# Nanobody variants against Crl

The target is the sigma factor-binding protein Crl from Vibrionaceae.

Target sequence: MSDKLPLSHGRLKTRFTALGPYFREGKSDTERYFFDSLSVCVDAKKDPDAREFWGWWFEMTPEGEGFTYRYGFGLYDKKGDWVAKSIPREAQAAVDKTLTNFYAKLSALLDDELGLSLSPSQALTEPELACSE

Starting nanobody, numbered sequentially along the chain: EVQLVESGGGVVQPGGSLRLSCAASGFTLSLYFLYWYRQAAGIERELIATINIGGTTKYVDSVKGRFTISRDNSENTMYLQMNSLRAEDTGLYYCARGERFFPGELLWGQGTLVTVSS

Predicted starting complex, target first:
């Protein structure tokens, strides 16, 4: 699967690291590239080890001559895990700004420079419509 | 402020067409699952069309082939093109925003009224 890409895993990691502070090498391998953003601190008065963040995660999997992606919004909890949660209104603009900046840079790299497709994964299917009554 | 504002509703004859708009502010519309709902008097809101972050659309059978959902990312606006309108399409039309991975609470617009009558 990943062998169809024009760049090696090592070169892709270098390019993804250059996009900004989003790429997580330790959560990535030749079959998935993982990114996230700890966009808004929930409570800055807590000790650093207890702080939680509103943000997003974004995962790409090589497929054909490009990538498919999935993503989610939520809470980066004090255990270091992403928990699916709605972003509160006061954090929404900041969270979206980080994802918009990242996605624009990623799209420019993949589509404009490398000629690689970037498509949503089938895993992003929305809830089924209640139309079959 | 995070909000959705619908416009474009009105009175139209059977067989006519309308184009509804849903303008988003305070968030980037293309990053979210988006919905059109409608509500006739005395009935609960009905999901009629969806568009996901990749642009894939789905429709309930009663509007399939007549309604088209779309979006313009540069204007941060979603649309519903309604053709071949029928009396039973009369109602209040809402756009809504969801979240990925869980249904969560939807963010709703205020609604725009569509009346199909002669």
């Amino acid at each position: 699967m990943s062998d169809k890409l024009p760049l090696s895993h090592g070169r892709l990691k270098t390019r993804f690291t250059a996009l900004g502070p989003y790429f997580r090498e330790g959560k990535s391998d030749t079959e998935r590239y993982f990114f996230d953003s700890l966009s808004v601190c929930v409570d800055a008065k807590k000790d650093p080890d207890a702080r939680e963040f509103w943000g997003w995660w974004f995962e790409m999997t090589p497929e054909g001559e490009g990538f498919t992606y999935r993503y989610g919004f939520g809470l980066y909890d004090k255990k270091g895990d992403w928990v699916a949660k709605s972003i509160p209104r006061e954090a929404q603009a900041a969270v979206d700004k980080t994802l918009t900046n990242f996605y624009a840079k990623l799209s420019a790299l993949l589509d404009d420079e490398l000629g690689l497709s970037l498509s949503p994964s089938q895993a992003l299917t929305e809830p089924e419509l209640a139309c079959s009554e | 402020e995070v909000q959705l504002v619908e416009s474009g509703g009105g009175v139209v004859q059977p067989g006519g067409s309308l184009r509804l708009s849903c303008a988003a502010s305070g968030f980037t519309l293309s990053l979210y699952f988006l919905y059109w709902y409608r509500q006739a008097a005395g009935i609960e809101r009905e999901l009629i069309a969806t568009i996901n972050i990749g642009g894939t659309t789905k429709y309930v059978d009663s509007v399939k082939g007549r309604f088209t959902i779309s979006r313009d990312n540069s204007e941060n606006t979603m649309y519903l093109q309604m053709n071949s309108l029928r009396a039973e399409d009369t109602g209040l039309y809402y756009c809504a925003r969801g979240e990925r991975f869980f249904p969560g609470e939807l963010l709703w617009g205020q609604g725009t009224l569509v009346t199909v009558s002669s």

Every structure and effect on binding described here is predicted by computation, not measured.

## Mutant 1

Q: In the nanobody's CDR1, T28 hydrogen-bonds through its backbone to D96 on a target helix. What does T28K do?

A: It ranks worse than the starting design, which remains the current lead. No reliable pose emerges. Lysine could make the same backbone bond, so that contact alone does not explain the result.

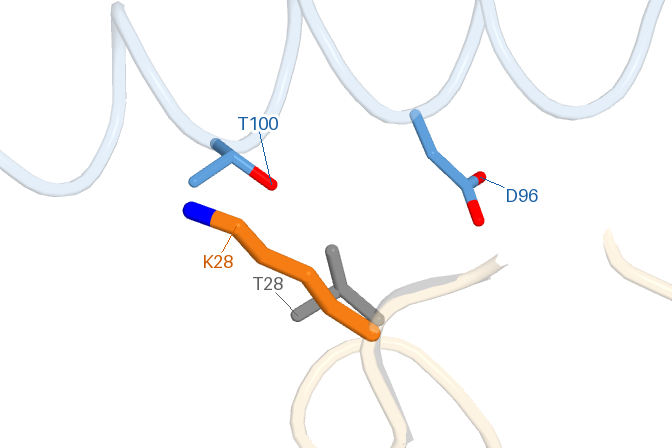
T28K is overlaid on the earlier pose near target D96 and T100, with the old side chain gray, the new one orange and target residues blue. Here and below, any dashes link polar atoms that lie close in one sampled model; a bond that most other predictions lack is treated as absent in the text.

## Mutant 2

Q: In CDR2, I51 has no steady target contact and G54 grazes target P120, while F102 in CDR3 rests on target A84. How does I51H+G54F+F102D fare?

A: The combination is predicted to diminish binding, and its placement is uncertain. Added bulk at 54 or a charge beside target A84 may be unwelcome, but the effects cannot be separated.

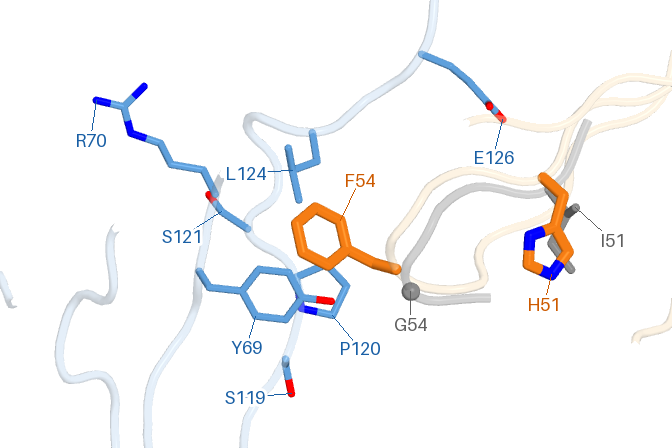
G54F and I51H are overlaid on the earlier pose near target Y69, P120 and L124.

## Mutant 3

Q: L31 in CDR1 lies against target D96 and L99 and makes a backbone hydrogen bond to target Y71. What follows from L31Y?

A: The mutant scores below the current lead, with no dependable pose. A tyrosine ring may be too large for the space leucine fills between the target's helix and strand.

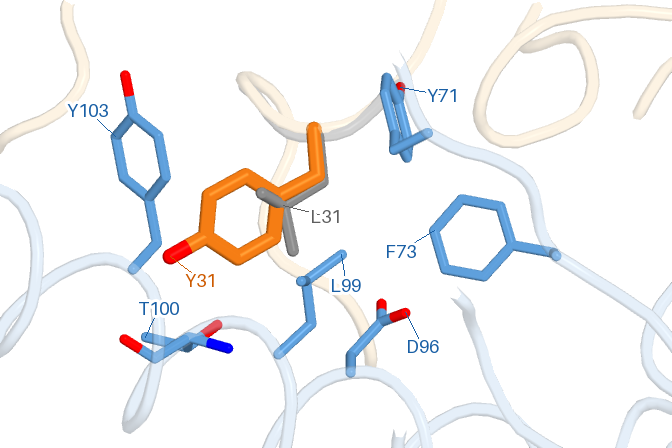
L31Y is placed on the earlier pose among target Y71, D96 and L99.

## Mutant 4

Q: F27 in CDR1 leans on Q92 of the target helix. How does F27K compare?

A: It is expected to be a weaker binder, and its contacts are unresolved. A flexible, charged lysine probably replaces neither the ring's flat packing surface nor any support it gives the loop.

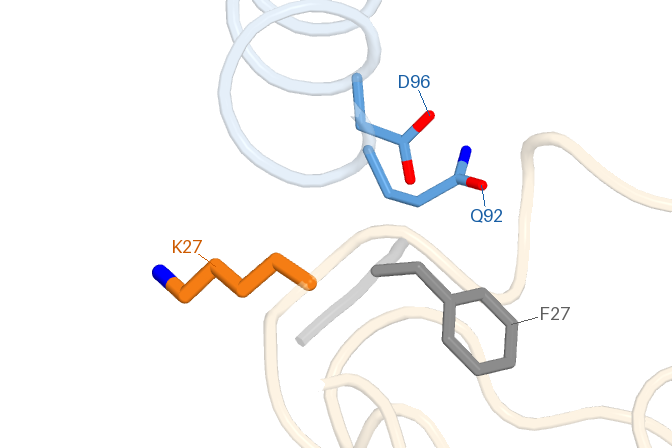
F27K appears on the earlier pose beside target Q92 and D96.

## Mutant 5

Q: T28G removes the side chain from the CDR1 residue whose backbone bonds to target D96. What happens?

A: This change ranks worse and leaves the binding mode unclear. Glycine may make the loop too mobile to present its backbone to the target.

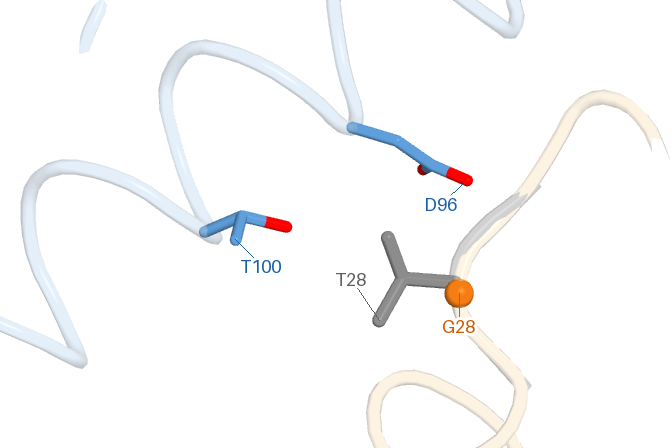
T28G is overlaid on the earlier pose near target D96 and T100.

## Mutant 6

Q: At the same position beside target D96, T28S keeps threonine's hydroxyl and drops its methyl group. What is the effect?

A: Serine is predicted to diminish binding, again without a trustworthy pose. Lysine, glycine and serine all lack threonine's beta branch, which suggests that branching helps shape this loop.

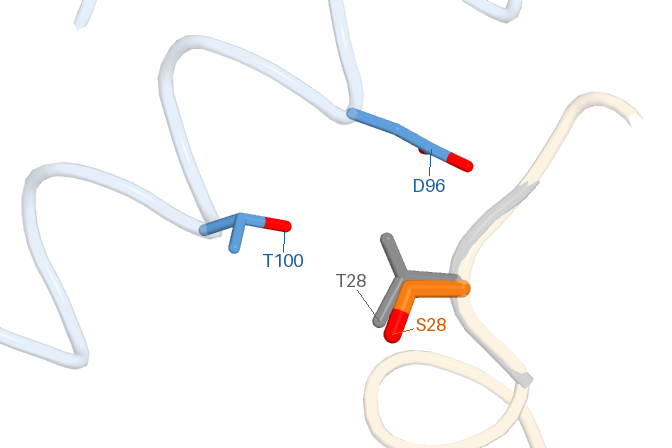
T28S is shown on the earlier pose with target D96 and T100.

## Mutant 7

Q: F33 in CDR1 contacts target L124 and E126. Where does F33V rank?

A: It ranks worse than the current lead and cannot be placed with confidence. Valine is hydrophobic too, but probably too short to cover the surface the ring reaches.

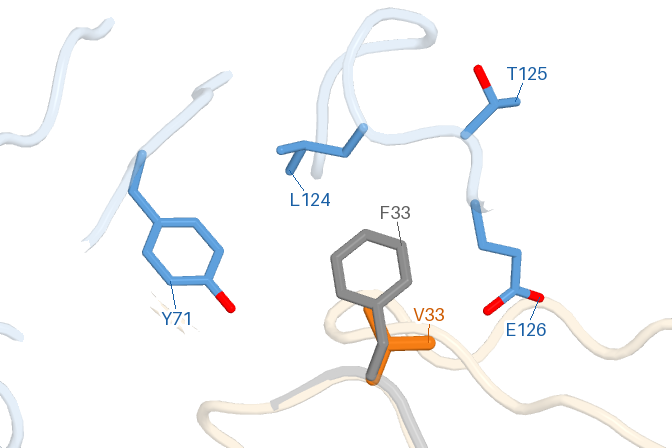
F33V is set on the earlier pose near target L124 and E126.

## Mutant 8

Q: Y32 in CDR1 packs against target F73 and D96 and hydrogen-bonds to target Q92 and D96. What does Y32M do?

A: A weaker binder is expected, so the starting design is still the current lead. The new contacts are uncertain, but methionine presumably cannot reproduce tyrosine's mix of ring packing and hydrogen bonding.

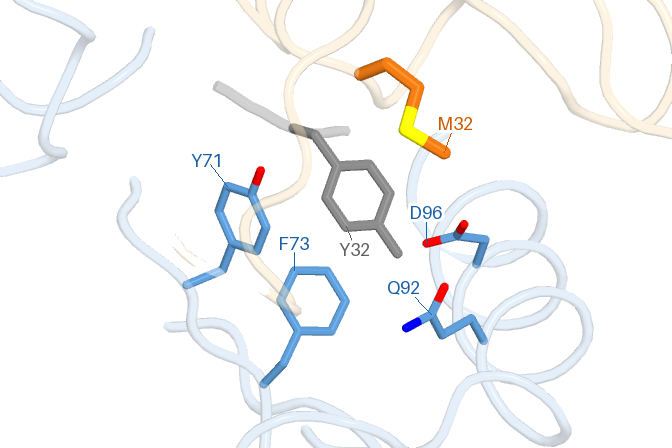
Y32M is shown with target F73, Q92 and D96.

## Mutant 9

Q: F101 in CDR3 sits against W57 on a target strand. How does F101Y, which adds a hydroxyl, fare?

A: It ranks far better and becomes the current lead. Y101 lies against target G72, and in CDR2, N52 now touches target T125 and hydrogen-bonds to its backbone. The more polar ring may settle differently on the strands, helping CDR2 engage, although no hydrogen bond from the added hydroxyl is seen.

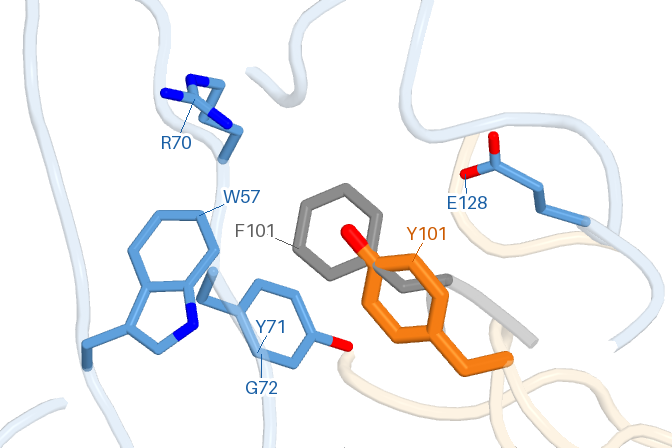
F101Y is shown with target W57, R70, Y71 and G72.

## Mutant 10

Q: With F101Y in place, P103 in CDR3 makes no lasting contact with the target. What follows from P103L?

A: The mutant scores far below the current lead and has no reliable pose. Direct contacts do not explain this. Proline restricts the backbone, so it may hold the neighboring residues 101 and 102 in position.

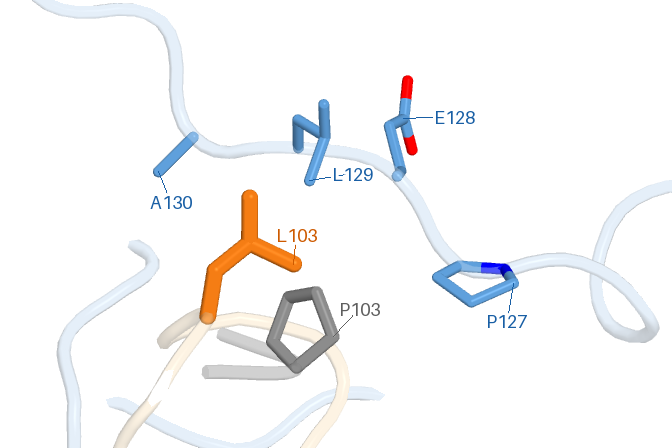
P103L is overlaid on the earlier pose near target P127, E128 and L129.

## Mutant 11

Q: In the current lead, F102 of CDR3 lies along target A84, K85 and S86. What is the effect of F102P?

A: It is predicted to boost binding and is carried forward with F101Y. P102 touches target F73, A84 and K85, while the backbones of binder Y101 and target F73 become hydrogen-bonded. Binder T28 and L31 also reach target T100. Proline plausibly fixes CDR3 in a shape that pairs with the target strand while still offering a nonpolar surface.

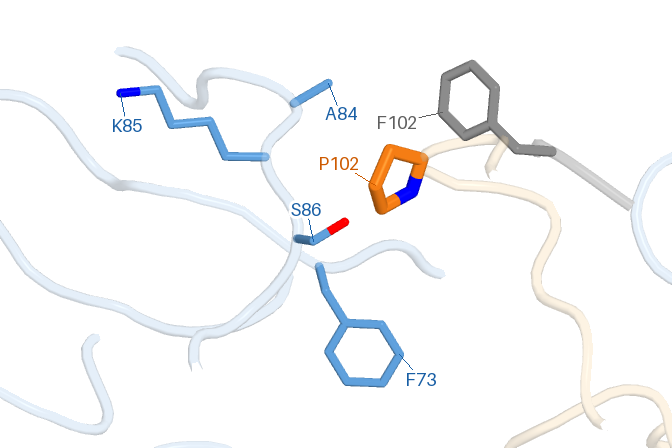
F102P is shown near target F73, A84, K85 and S86, with the old binder laid onto the new pose.

## Mutant 12

Q: In CDR1, G26 brushes target Q92 and A93, and Y35 rests on target L129. N52 in CDR2 contacts target T125. How does G26T+Y35L+N52Y compare?

A: It scores above the current lead and replaces it, so all three changes are kept. T26 still only brushes the helix and L35 makes slight contact with target L129, but Y52 spans target T125 and P127. Elsewhere, binder Q3 takes over from V2 at target R89, and binder L31 gains target F73. Binder V2 also leaves target Q92, and T28 leaves target T100. An aromatic ring against proline is often favorable and may contribute, though no mutant tests N52Y alone.

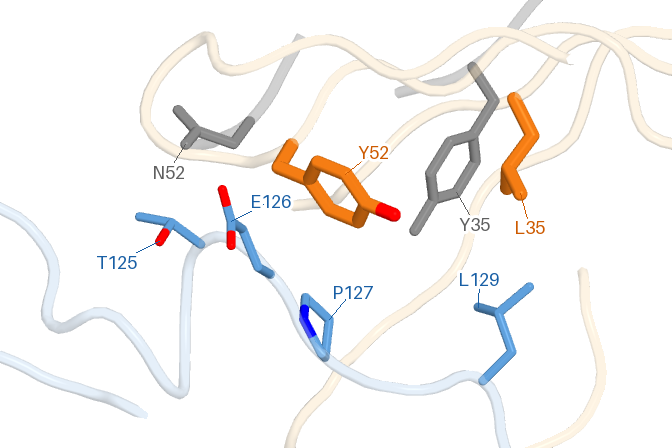
N52Y and Y35L are shown with target T125, P127 and L129.

## Mutant 13

Q: Binder Y32 still contacts target F73 and hydrogen-bonds to target Q92 and D96. What happens with Y32I?

A: This is expected to be a far weaker binder, with no well-defined pose. Like methionine, isoleucine has neither ring nor hydroxyl, so hydrophobicity alone seems insufficient at this partly polar site.

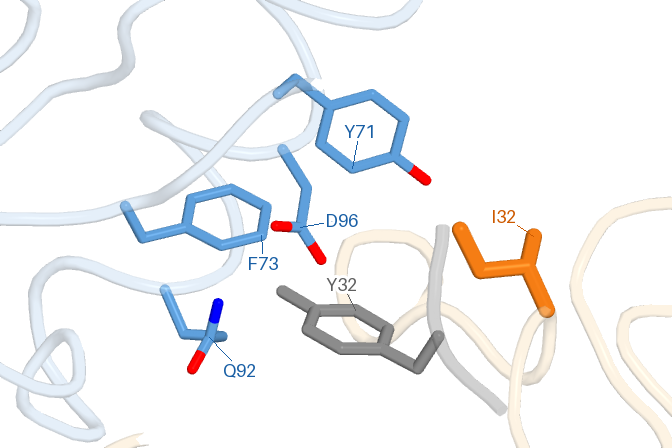
Y32I is placed on the earlier pose among target F73, Q92 and D96.

## Mutant 14

Q: Binder Y32 bonds to target Q92 and D96, I53 in CDR2 touches target Y71 and L124, and binder P102 meets target F73, A84 and K85. Where does Y32F+I53N+P102N rank?

A: It ranks far worse than the current lead, and its contacts cannot be assigned. The changes remove a hydrogen-bonding hydroxyl, make a hydrophobic contact polar and free the CDR3 backbone. Any of these could be responsible.

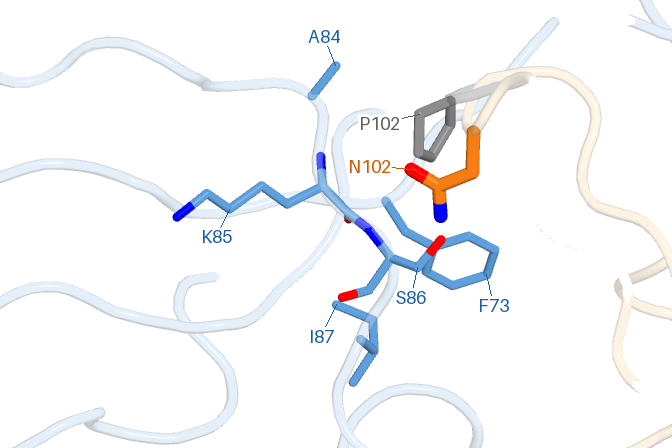
P102N appears on the earlier pose near target F73, A84 and K85.

## Mutant 15

Q: In CDR3, R97 hydrogen-bonds to target Q92, R100 bonds to the backbone of target A123 and lies against target P127, and E105 has no steady target partner. What does R97T+R100I+E105G do?

A: It is predicted to diminish binding greatly, and no credible pose results. Losing the arginines' long hydrogen-bonding side chains is a plausible cause, but glycine could also loosen the loop.

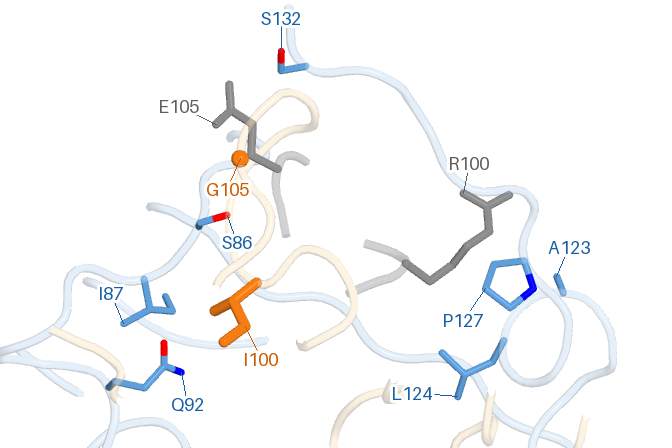
R100I and E105G are overlaid on the earlier pose near target Q92, A123 and P127.

## Mutant 16

Q: Binder T28 touches and bonds to target D96, E99 in CDR3 grazes target F73 and S86, and binder R100 engages target A123 and P127. How does T28H+E99A+R100I fare?

A: It scores below the current lead and is not kept. H28 packs against target T100 and Y103, A99 against target F73, and I100 against target L124 and P127. The hydrogen bonds from position 28 to target D96 and from position 100 to target A123 disappear, and binder F27 loses target Q92. The new packing apparently does not repay these losses, though no single change can be blamed.

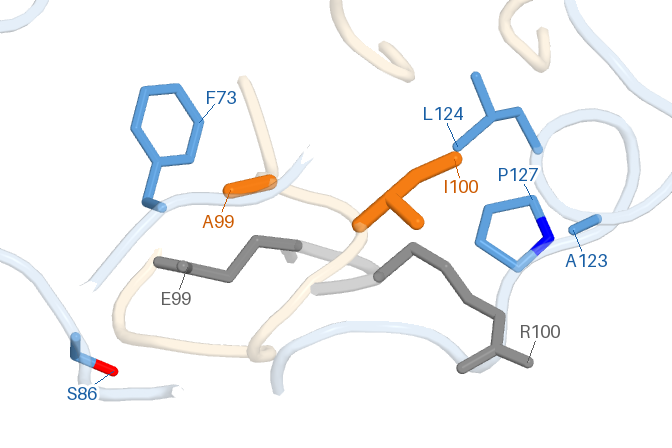
R100I and E99A are shown with target F73, A123, L124 and P127.

## The best design and what the predictions favor

Mutant 12 is the best overall. It carries G26T+Y35L+N52Y+F101Y+F102P, ranks far better than the starting design and has a confidently predicted interface.

Final sequence: EVQLVESGGGVVQPGGSLRLSCAASTFTLSLYFLLWYRQAAGIERELIATIYIGGTTKYVDSVKGRFTISRDNSENTMYLQMNSLRAEDTGLYYCARGERYPPGELLWGQGTLVTVSS

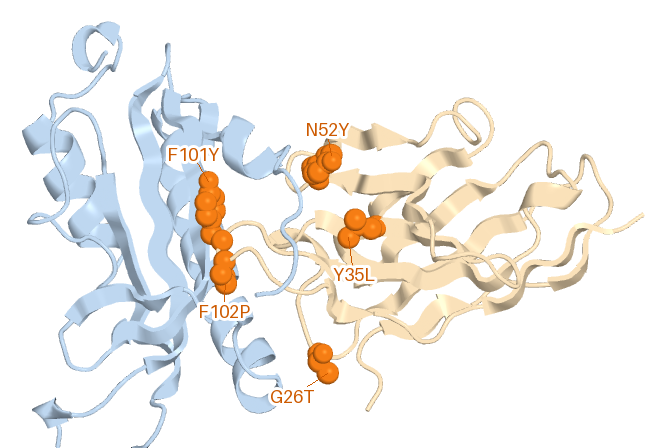
The final complex shows the target in pale blue and the binder in pale orange, with side chains that differ from the start as orange spheres.

Against the target helix bearing Q92 and D96, the predictions favor a CDR1 with aromatic F27, threonine at 28, leucine at 31 and tyrosine at 32, which both packs and hydrogen-bonds. Binder R97 also bonds to target Q92.

At the target strands, they favor tyrosine at binder position 101 followed by prolines at 102 and 103. In the final model, Y101 packs against target W57, R70, Y71 and L124, and its backbone pairs with that of target F73.

Along target A123 to L129, the favored design presents aromatic F33 and Y52, hydrophobic I53 and the hydrogen-bond donor R100. The evidence for binder positions 52, 53, 97 and 100 comes only from combined changes and is less certain.

The predictions argue against replacing the rings at binder positions 27, 32 and 33 with the nonaromatic side chains tried, enlarging L31 to tyrosine, or giving up hydrogen bonds for extra packing. They also disfavor the replacements tried at binder T28 and P103, whose side chains may matter chiefly for loop shape.